Engineer: The target is a DUF2187 domain-containing protein from Lacticaseibacillus, possibly just one domain of it. The site spans strands, loops and a helical stretch, and our design is an 87-residue minibinder.

Target sequence: MDAITRDAIVACAANGNMEHDFIGQVVKVYENSALVQILEHHADDRMNARELLHQVVISLRQMTVMTPGRPAEEEAAEALESVG

Starting binder: NEVSDEALEEFVEEAIEGFSPREKEIFRRIMRKYRGEIREVASTEEEARRVIERAAGTMMTLMDAGESEELIDEILLEKLERLRAAQ

A model of the two together, with the target as the first chain:
């Protein structure tokens, strides 16, 4: 199973903010969820996507990696740099 | 001309009708904390209702995912900041 990292292309399950499954790109990863840029969505989600500014937070458990993003090592290195 | 505190609280209660008592307490606290930020992105009652409804949906997603209250607070603020930047 590929790690969910920044820039990964992911298939995302419908949830309370999007009525249908959609495809997006990971923008930022939290502990159990990620902010996803919506790339493709069902026509019935047009207004939902617009209101969300084409960005939605979704659980990592509700997404599947289609195209790997940045290597996990790179993400870990960036996290260490931001430790204050 | 601003959306009143009373209206914001009404919209919060509408959005969380199905939440557990603990979830309601958390959301009420966060929305009260960020009333200023909400007003920055919503100048009408309709806009404020929609912003609050979306925030409630986002919080439920995060609670279901097991995110901490601290991270939920941060993510909801980031969402408001993105909305402000888009104006």

Analyst: The structures and binding outcomes here all come from computation, not measurement. The binder meets the target through helix 3, helix 4 and the loop between them. Each candidate carries mutations in the binder and is compared with the reference, the best design so far.

Engineer: Take R50->G, I75->R and R82->A. R50 forms a salt bridge with target E51, I75 rests on target Y30, and R82 contacts target L35 and Q55. Do these reduce the binder's hold?

Analyst: Yes, the predicted hold is greatly reduced. R75 reaches target Y30 and L35, but G50 loses the bridge and A82 only grazes target L53. Removing both arginines plausibly costs more than the new one supplies.

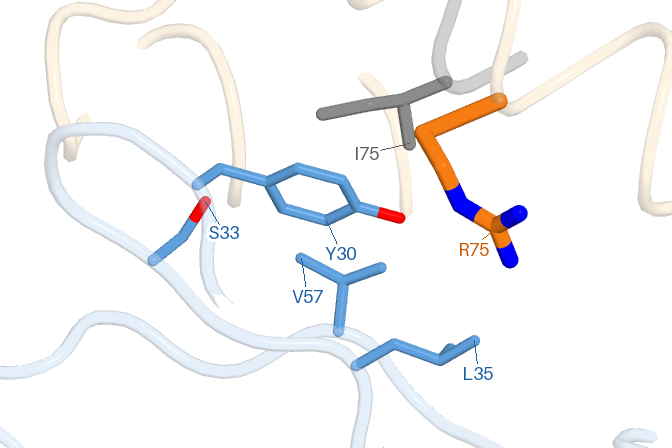
I75->R near target Y30 and L35, with the old side chain gray, the new one orange and target residues blue. Throughout, dashed lines are the polar contacts of just the one model drawn; the text follows the consensus of the predictions, so the two can differ.

Engineer: Would T58->F, D64->W and G66->Y strengthen the grip? T58 brushes target N17 and V57, while the D64 and G66 backbones hydrogen-bond to target R61 and N32, respectively.

Analyst: No, the modelled grip is far weaker, and no reliable pose emerges. The aromatic rings may crowd a close-fitting surface.

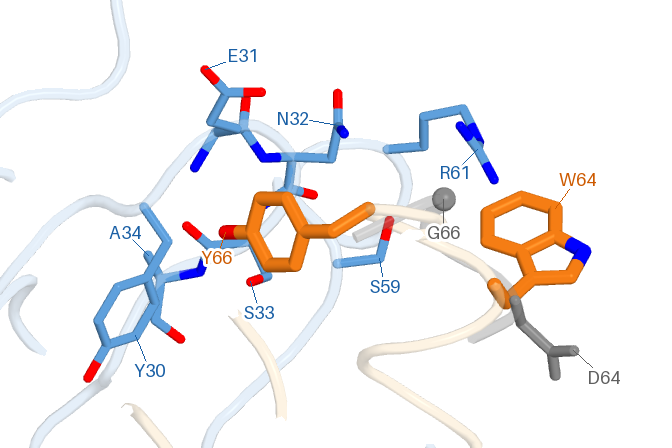
D64->W and G66->Y, laid onto the reference pose, near target N32 and R61.

Engineer: Is binding lost with A65->Q, E67->L and A86->Y? A65 sits against target N32 and S59, E67 hydrogen-bonds along target E31 to S33, and A86 touches target L53.

Analyst: Yes, predicted binding declines sharply, leaving the binder's placement uncertain. Leucine cannot make glutamate's side-chain hydrogen bonds, which may contribute.

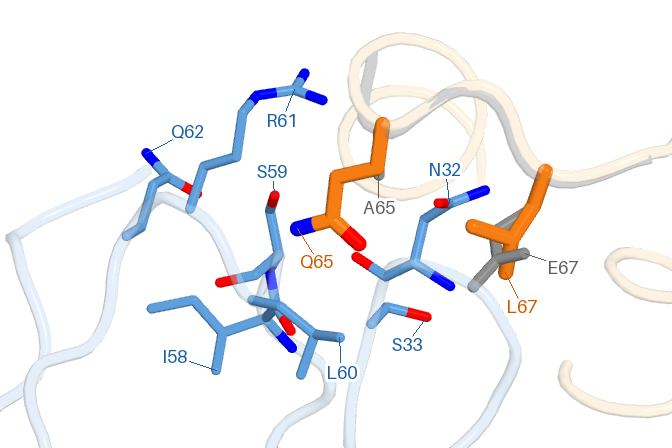
E67->L and A65->Q, laid onto the reference pose, near target N32, S33 and S59.

Engineer: A65->L changes that alanine beside target N32, and L83->M replaces a leucine lying on target L53. Is this a better binder than the reference?

Analyst: No, it is predicted to be much poorer, without a dependable pose. Leucine may be too large at 65, though the methionine could also matter.

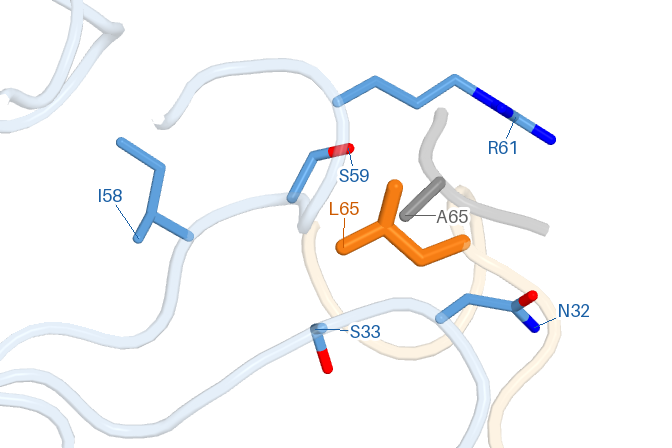
A65->L near target N32 and S59.

Engineer: L71 and I75 both cover target Y30, and E78 bonds to target K28 and Y30. With L71->T, I75->P and E78->D, would the binder lose grip?

Analyst: Yes, its computed grip loosens considerably. D78 keeps both bonds and P75 still meets target Y30, but T71 loses steady contact, and binder R54 loses its hydrogen bonds to target N17 and N48. Proline probably distorts helix 4.

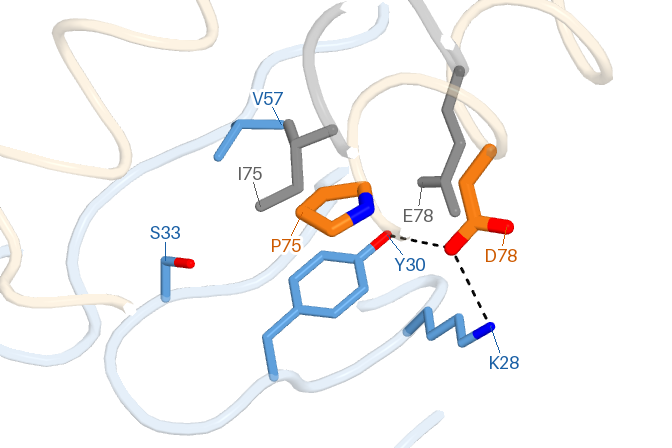
E78->D and I75->P near target K28 and Y30.

Engineer: Do A65->I, E67->R and L83->A make it less sticky? The first two residues contact target N32, and L83 leans on target L53.

Analyst: Yes, far less sticky in the prediction, with no trustworthy arrangement. Arginine might seem suited to the acidic target E31 nearby, but any benefit is invisible alongside a bulkier 65 and a trimmed 83.

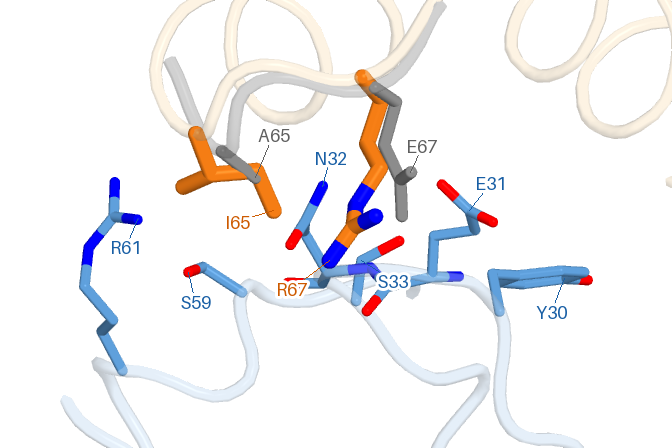
E67->R and A65->I, laid onto the reference pose, near target E31, N32 and S59.

Engineer: L62 rests against target V57, and D64's backbone bonds to target R61. Do L62->Y and D64->W reduce the hold?

Analyst: Yes, the expected hold drops steeply, and the pose is unresolved. Tyrosine may overfill the space beside target V57, but W64 appears in an earlier poor candidate too.

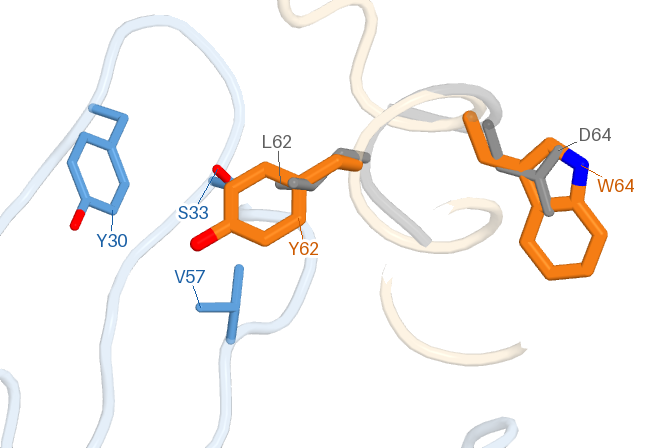
L62->Y and D64->W, with target Y30, S33 and V57.

Engineer: Would R54->L and L83->I strengthen the grip? R54 hydrogen-bonds to target N17 and N48, pairs with target E51 and lies against target L52. L83 touches target L53.

Analyst: No, they weaken the predicted grip. L54 only skims target E51 and L52, and I83 hardly reaches target L53. Leucine has neither charge nor side-chain hydrogen-bond donors, a likely handicap in this polar patch.

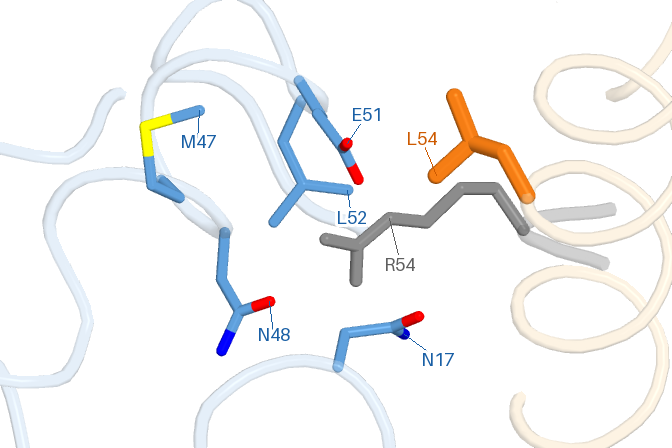
R54->L near target N17, N48, E51 and L52.

Engineer: Is binding lost with M63->Y, A65->S and L71->E? M63 has no stable contact, A65 meets target N32 and S59, and L71 meets target Y30 and E31.

Analyst: Yes, modelled binding declines a great deal. S65 hydrogen-bonds to target N32 and S59, but Y63 stays uninvolved and E71 only grazes target Y30. Trading a greasy contact for an acid near target E31 may be costly.

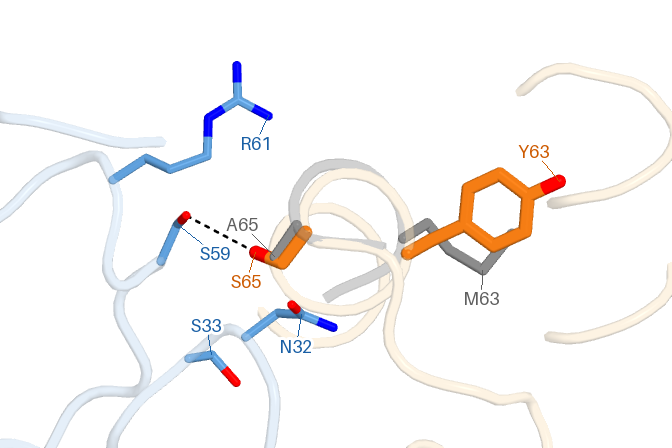
A65->S and M63->Y, with target N32 and S59.

Engineer: Consider R54->K, S68->P and I75->V. R54 bonds to target N17, N48 and E51, S68 has no lasting contact, and I75 lies on target Y30. Is this a better binder?

Analyst: Yes, it is predicted to be better and becomes the reference, with all three mutations carried forward. K54 keeps the salt bridge and hydrogen bonds to the same partners, and V75 stays on target Y30. P68 makes no steady contact but may stiffen the loop. The contacts don't single out a cause.

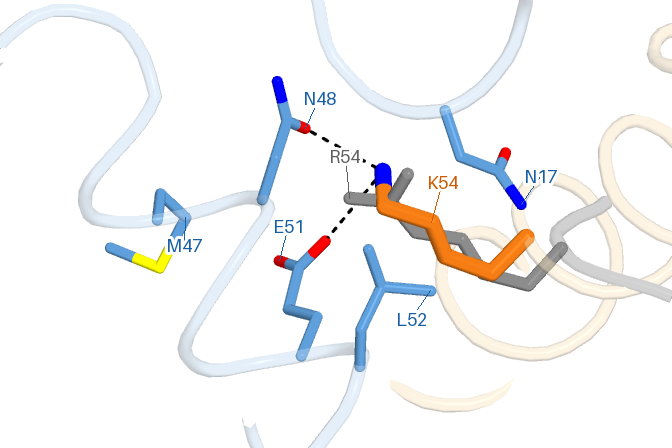
R54->K near target N17, N48, E51 and L52.

Engineer: Here D64 just brushes target R61, while A65 nestles against target N32 with a backbone hydrogen bond. Would D64->L and A65->G make it lose grip?

Analyst: Yes, the predicted grip loosens drastically, with no convincing pose. Glycine removes a packing methyl and could fray the end of helix 3, though L64 may share the blame.

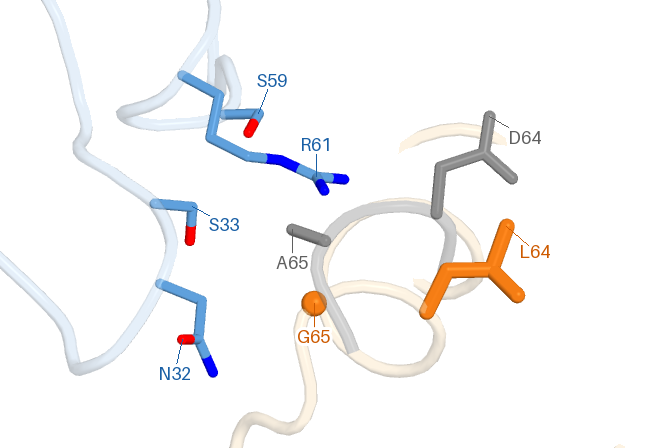
A65->G and D64->L near target N32 and R61.

Engineer: Is it less sticky with K54->L, G57->N and L83->N? K54 bonds to target N17, N48 and E51, G57 skims target N17, and L83 contacts target L53.

Analyst: Yes, it is expected to be much less sticky. N57 and N83 keep similar contacts, but L54 merely leans on target E51, and binder T58 loses a hydrogen bond to target N17. That again suggests 54 needs polar chemistry.

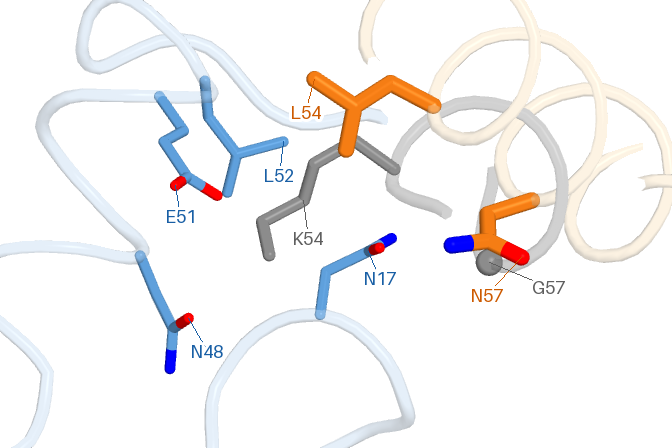
K54->L and G57->N near target N17, N48 and E51.

Engineer: Do L62->Q, E78->A and R82->H reduce the hold? L62 touches target V57, E78 pairs with target K28, and R82 hydrogen-bonds to target L53 and Q55.

Analyst: Yes, the computed hold falls heavily, and the binder has no well-defined position. Losing a hydrophobic contact, a salt bridge and arginine's reach could each matter.

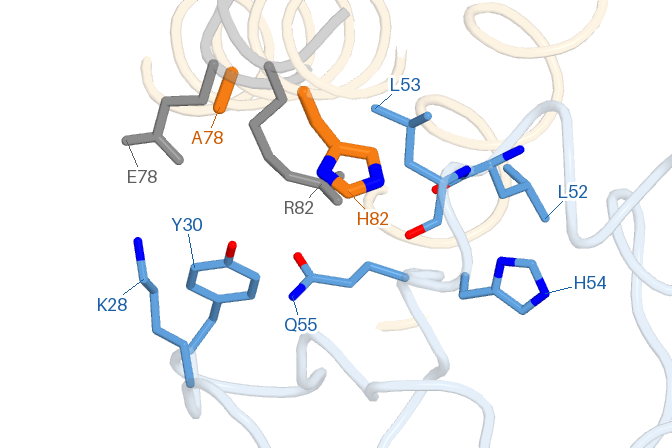
R82->H and E78->A, laid onto the reference pose, near target K28, L53 and Q55.

Engineer: Would L62->A and L71->F strengthen the grip? These leucines sit on target V57 and Y30, respectively.

Analyst: No, the prediction is a far weaker grip and an unreliable pose. Larger, polar and smaller replacements at 62 all fare badly, suggesting leucine fits well, although none comes alone.

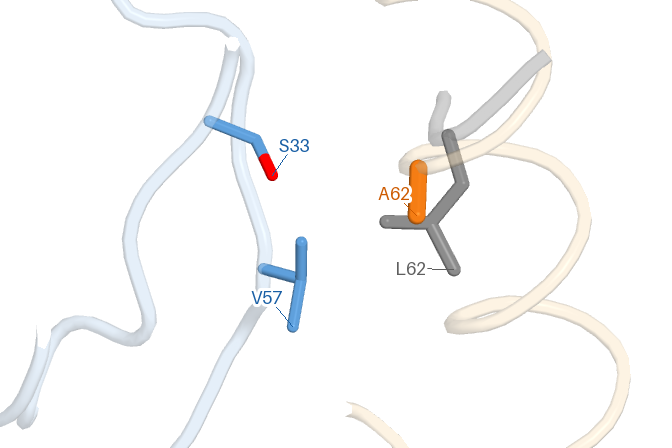
L62->A near target S33 and V57.

Engineer: E67 hydrogen-bonds along target E31 to S33, and K79 touches target L52 and bonds to its backbone. Is binding lost with E67->D and K79->Y?

Analyst: No, predicted binding improves, and both mutations enter the reference. D67 hydrogen-bonds to target N32 and S33, though it remains near the like-charged target E31. Y79 lies on target L52 and bonds to target E51's backbone. Binder G66 regains its bond to target N32, and P68 now touches target E31. The shorter acid may seat the loop better, or the ring may pack better.

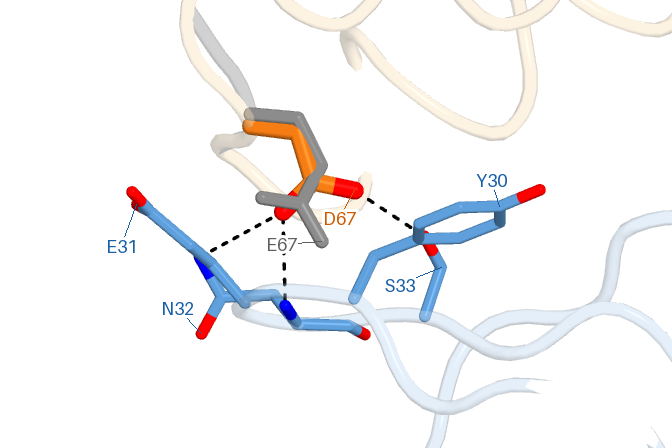
E67->D near target E31, N32 and S33.

Engineer: R50 pairs with target E51, T61 contacts target V57 and I58, and L71 covers target Y30. Do R50->Y, T61->S and L71->I give a better binder?

Analyst: No, a much poorer one is predicted. I71 still covers target Y30, but Y50 touches target E51 without a salt bridge, and S61 only grazes its neighbours. The missing charge and threonine methyl are plausible causes.

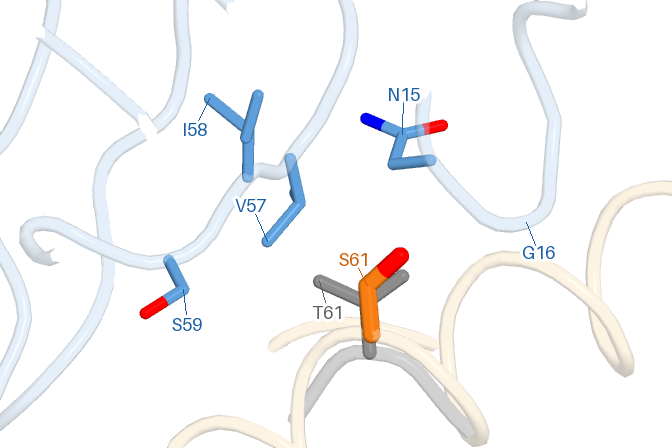
T61->S near target V57 and I58.

Engineer: Would it lose grip with K54->L, R82->E and A86->M? K54 bonds to target N17, N48 and E51, R82 contacts target L35 and Q55, and A86 touches target L53.

Analyst: Yes, the modelled grip is much looser. L54 shifts to target L52 and L53, E82 to target V27 and L35, and M86 to target H54 and Q55. These new contacts apparently cannot replace the lost polar bonds.

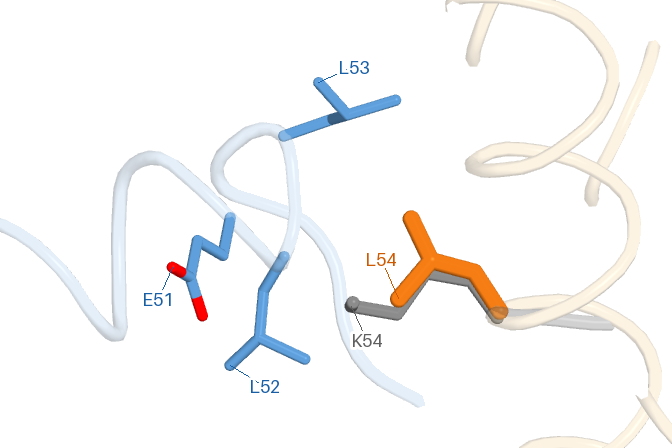
K54->L near target E51, L52 and L53, with the old binder laid onto the new pose.

Engineer: Do G66->H, D67->Q and L71->M make it less sticky? G66 and D67 hydrogen-bond to target N32, D67 also to target S33, and L71 rests on target Y30.

Analyst: Yes, it is predicted to be less sticky. M71 keeps its contact, but H66 disengages and Q67 only brushes target E31 and N32. The loop's hydrogen bonds seem to matter more than relieving charge repulsion.

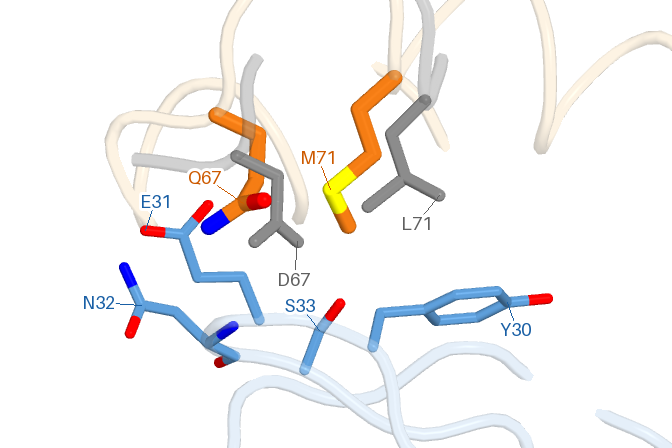
D67->Q and L71->M near target Y30, E31, N32 and S33.

Engineer: Which design is best overall?

Analyst: The one carrying R54->K, E67->D, S68->P, I75->V and K79->Y. It is predicted to bind far better than the start, with a confidently modelled interface.

Final binder: NEVSDEALEEFVEEAIEGFSPREKEIFRRIMRKYRGEIREVASTEEEARRVIEKAAGTMMTLMDAGDPEELIDEVLLEYLERLRAAQ

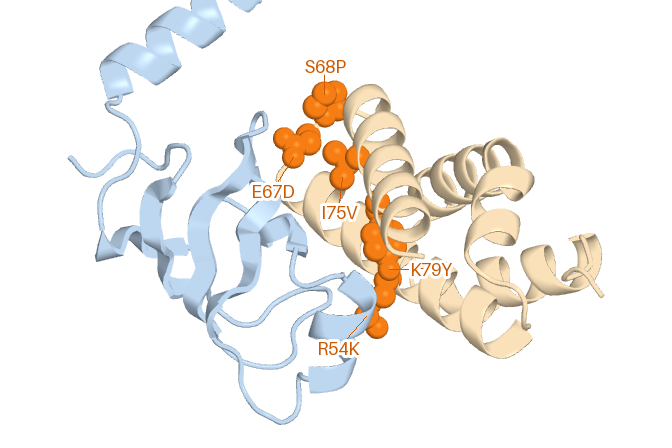
The final complex, with the target pale blue, the binder pale orange and side chains that differ from the start as orange spheres.

Engineer: What does this target want from a binder?

Analyst: Mutations always come in groups here, so individual roles are inferred. The predictions favor positive charges at binder 50 and 54 facing target E51, with K54 also bonding to target N17 and N48. They favor compact A65, G66 and D67 against target N32 and S33, followed by P68.

Hydrophobic packing comes from binder T61 and L62 on target V57, L71 and V75 on target Y30, Y79 on target L52, and L83 and A86 on target L53. Binder E78 pairs with target K28, and R82 bonds to target Q55.

The predictions argue against leucine at 54, removing the charge at 50, bulky side chains from 64 to 66, proline within helix 4, and shrinking or adding polarity at 62 and 71.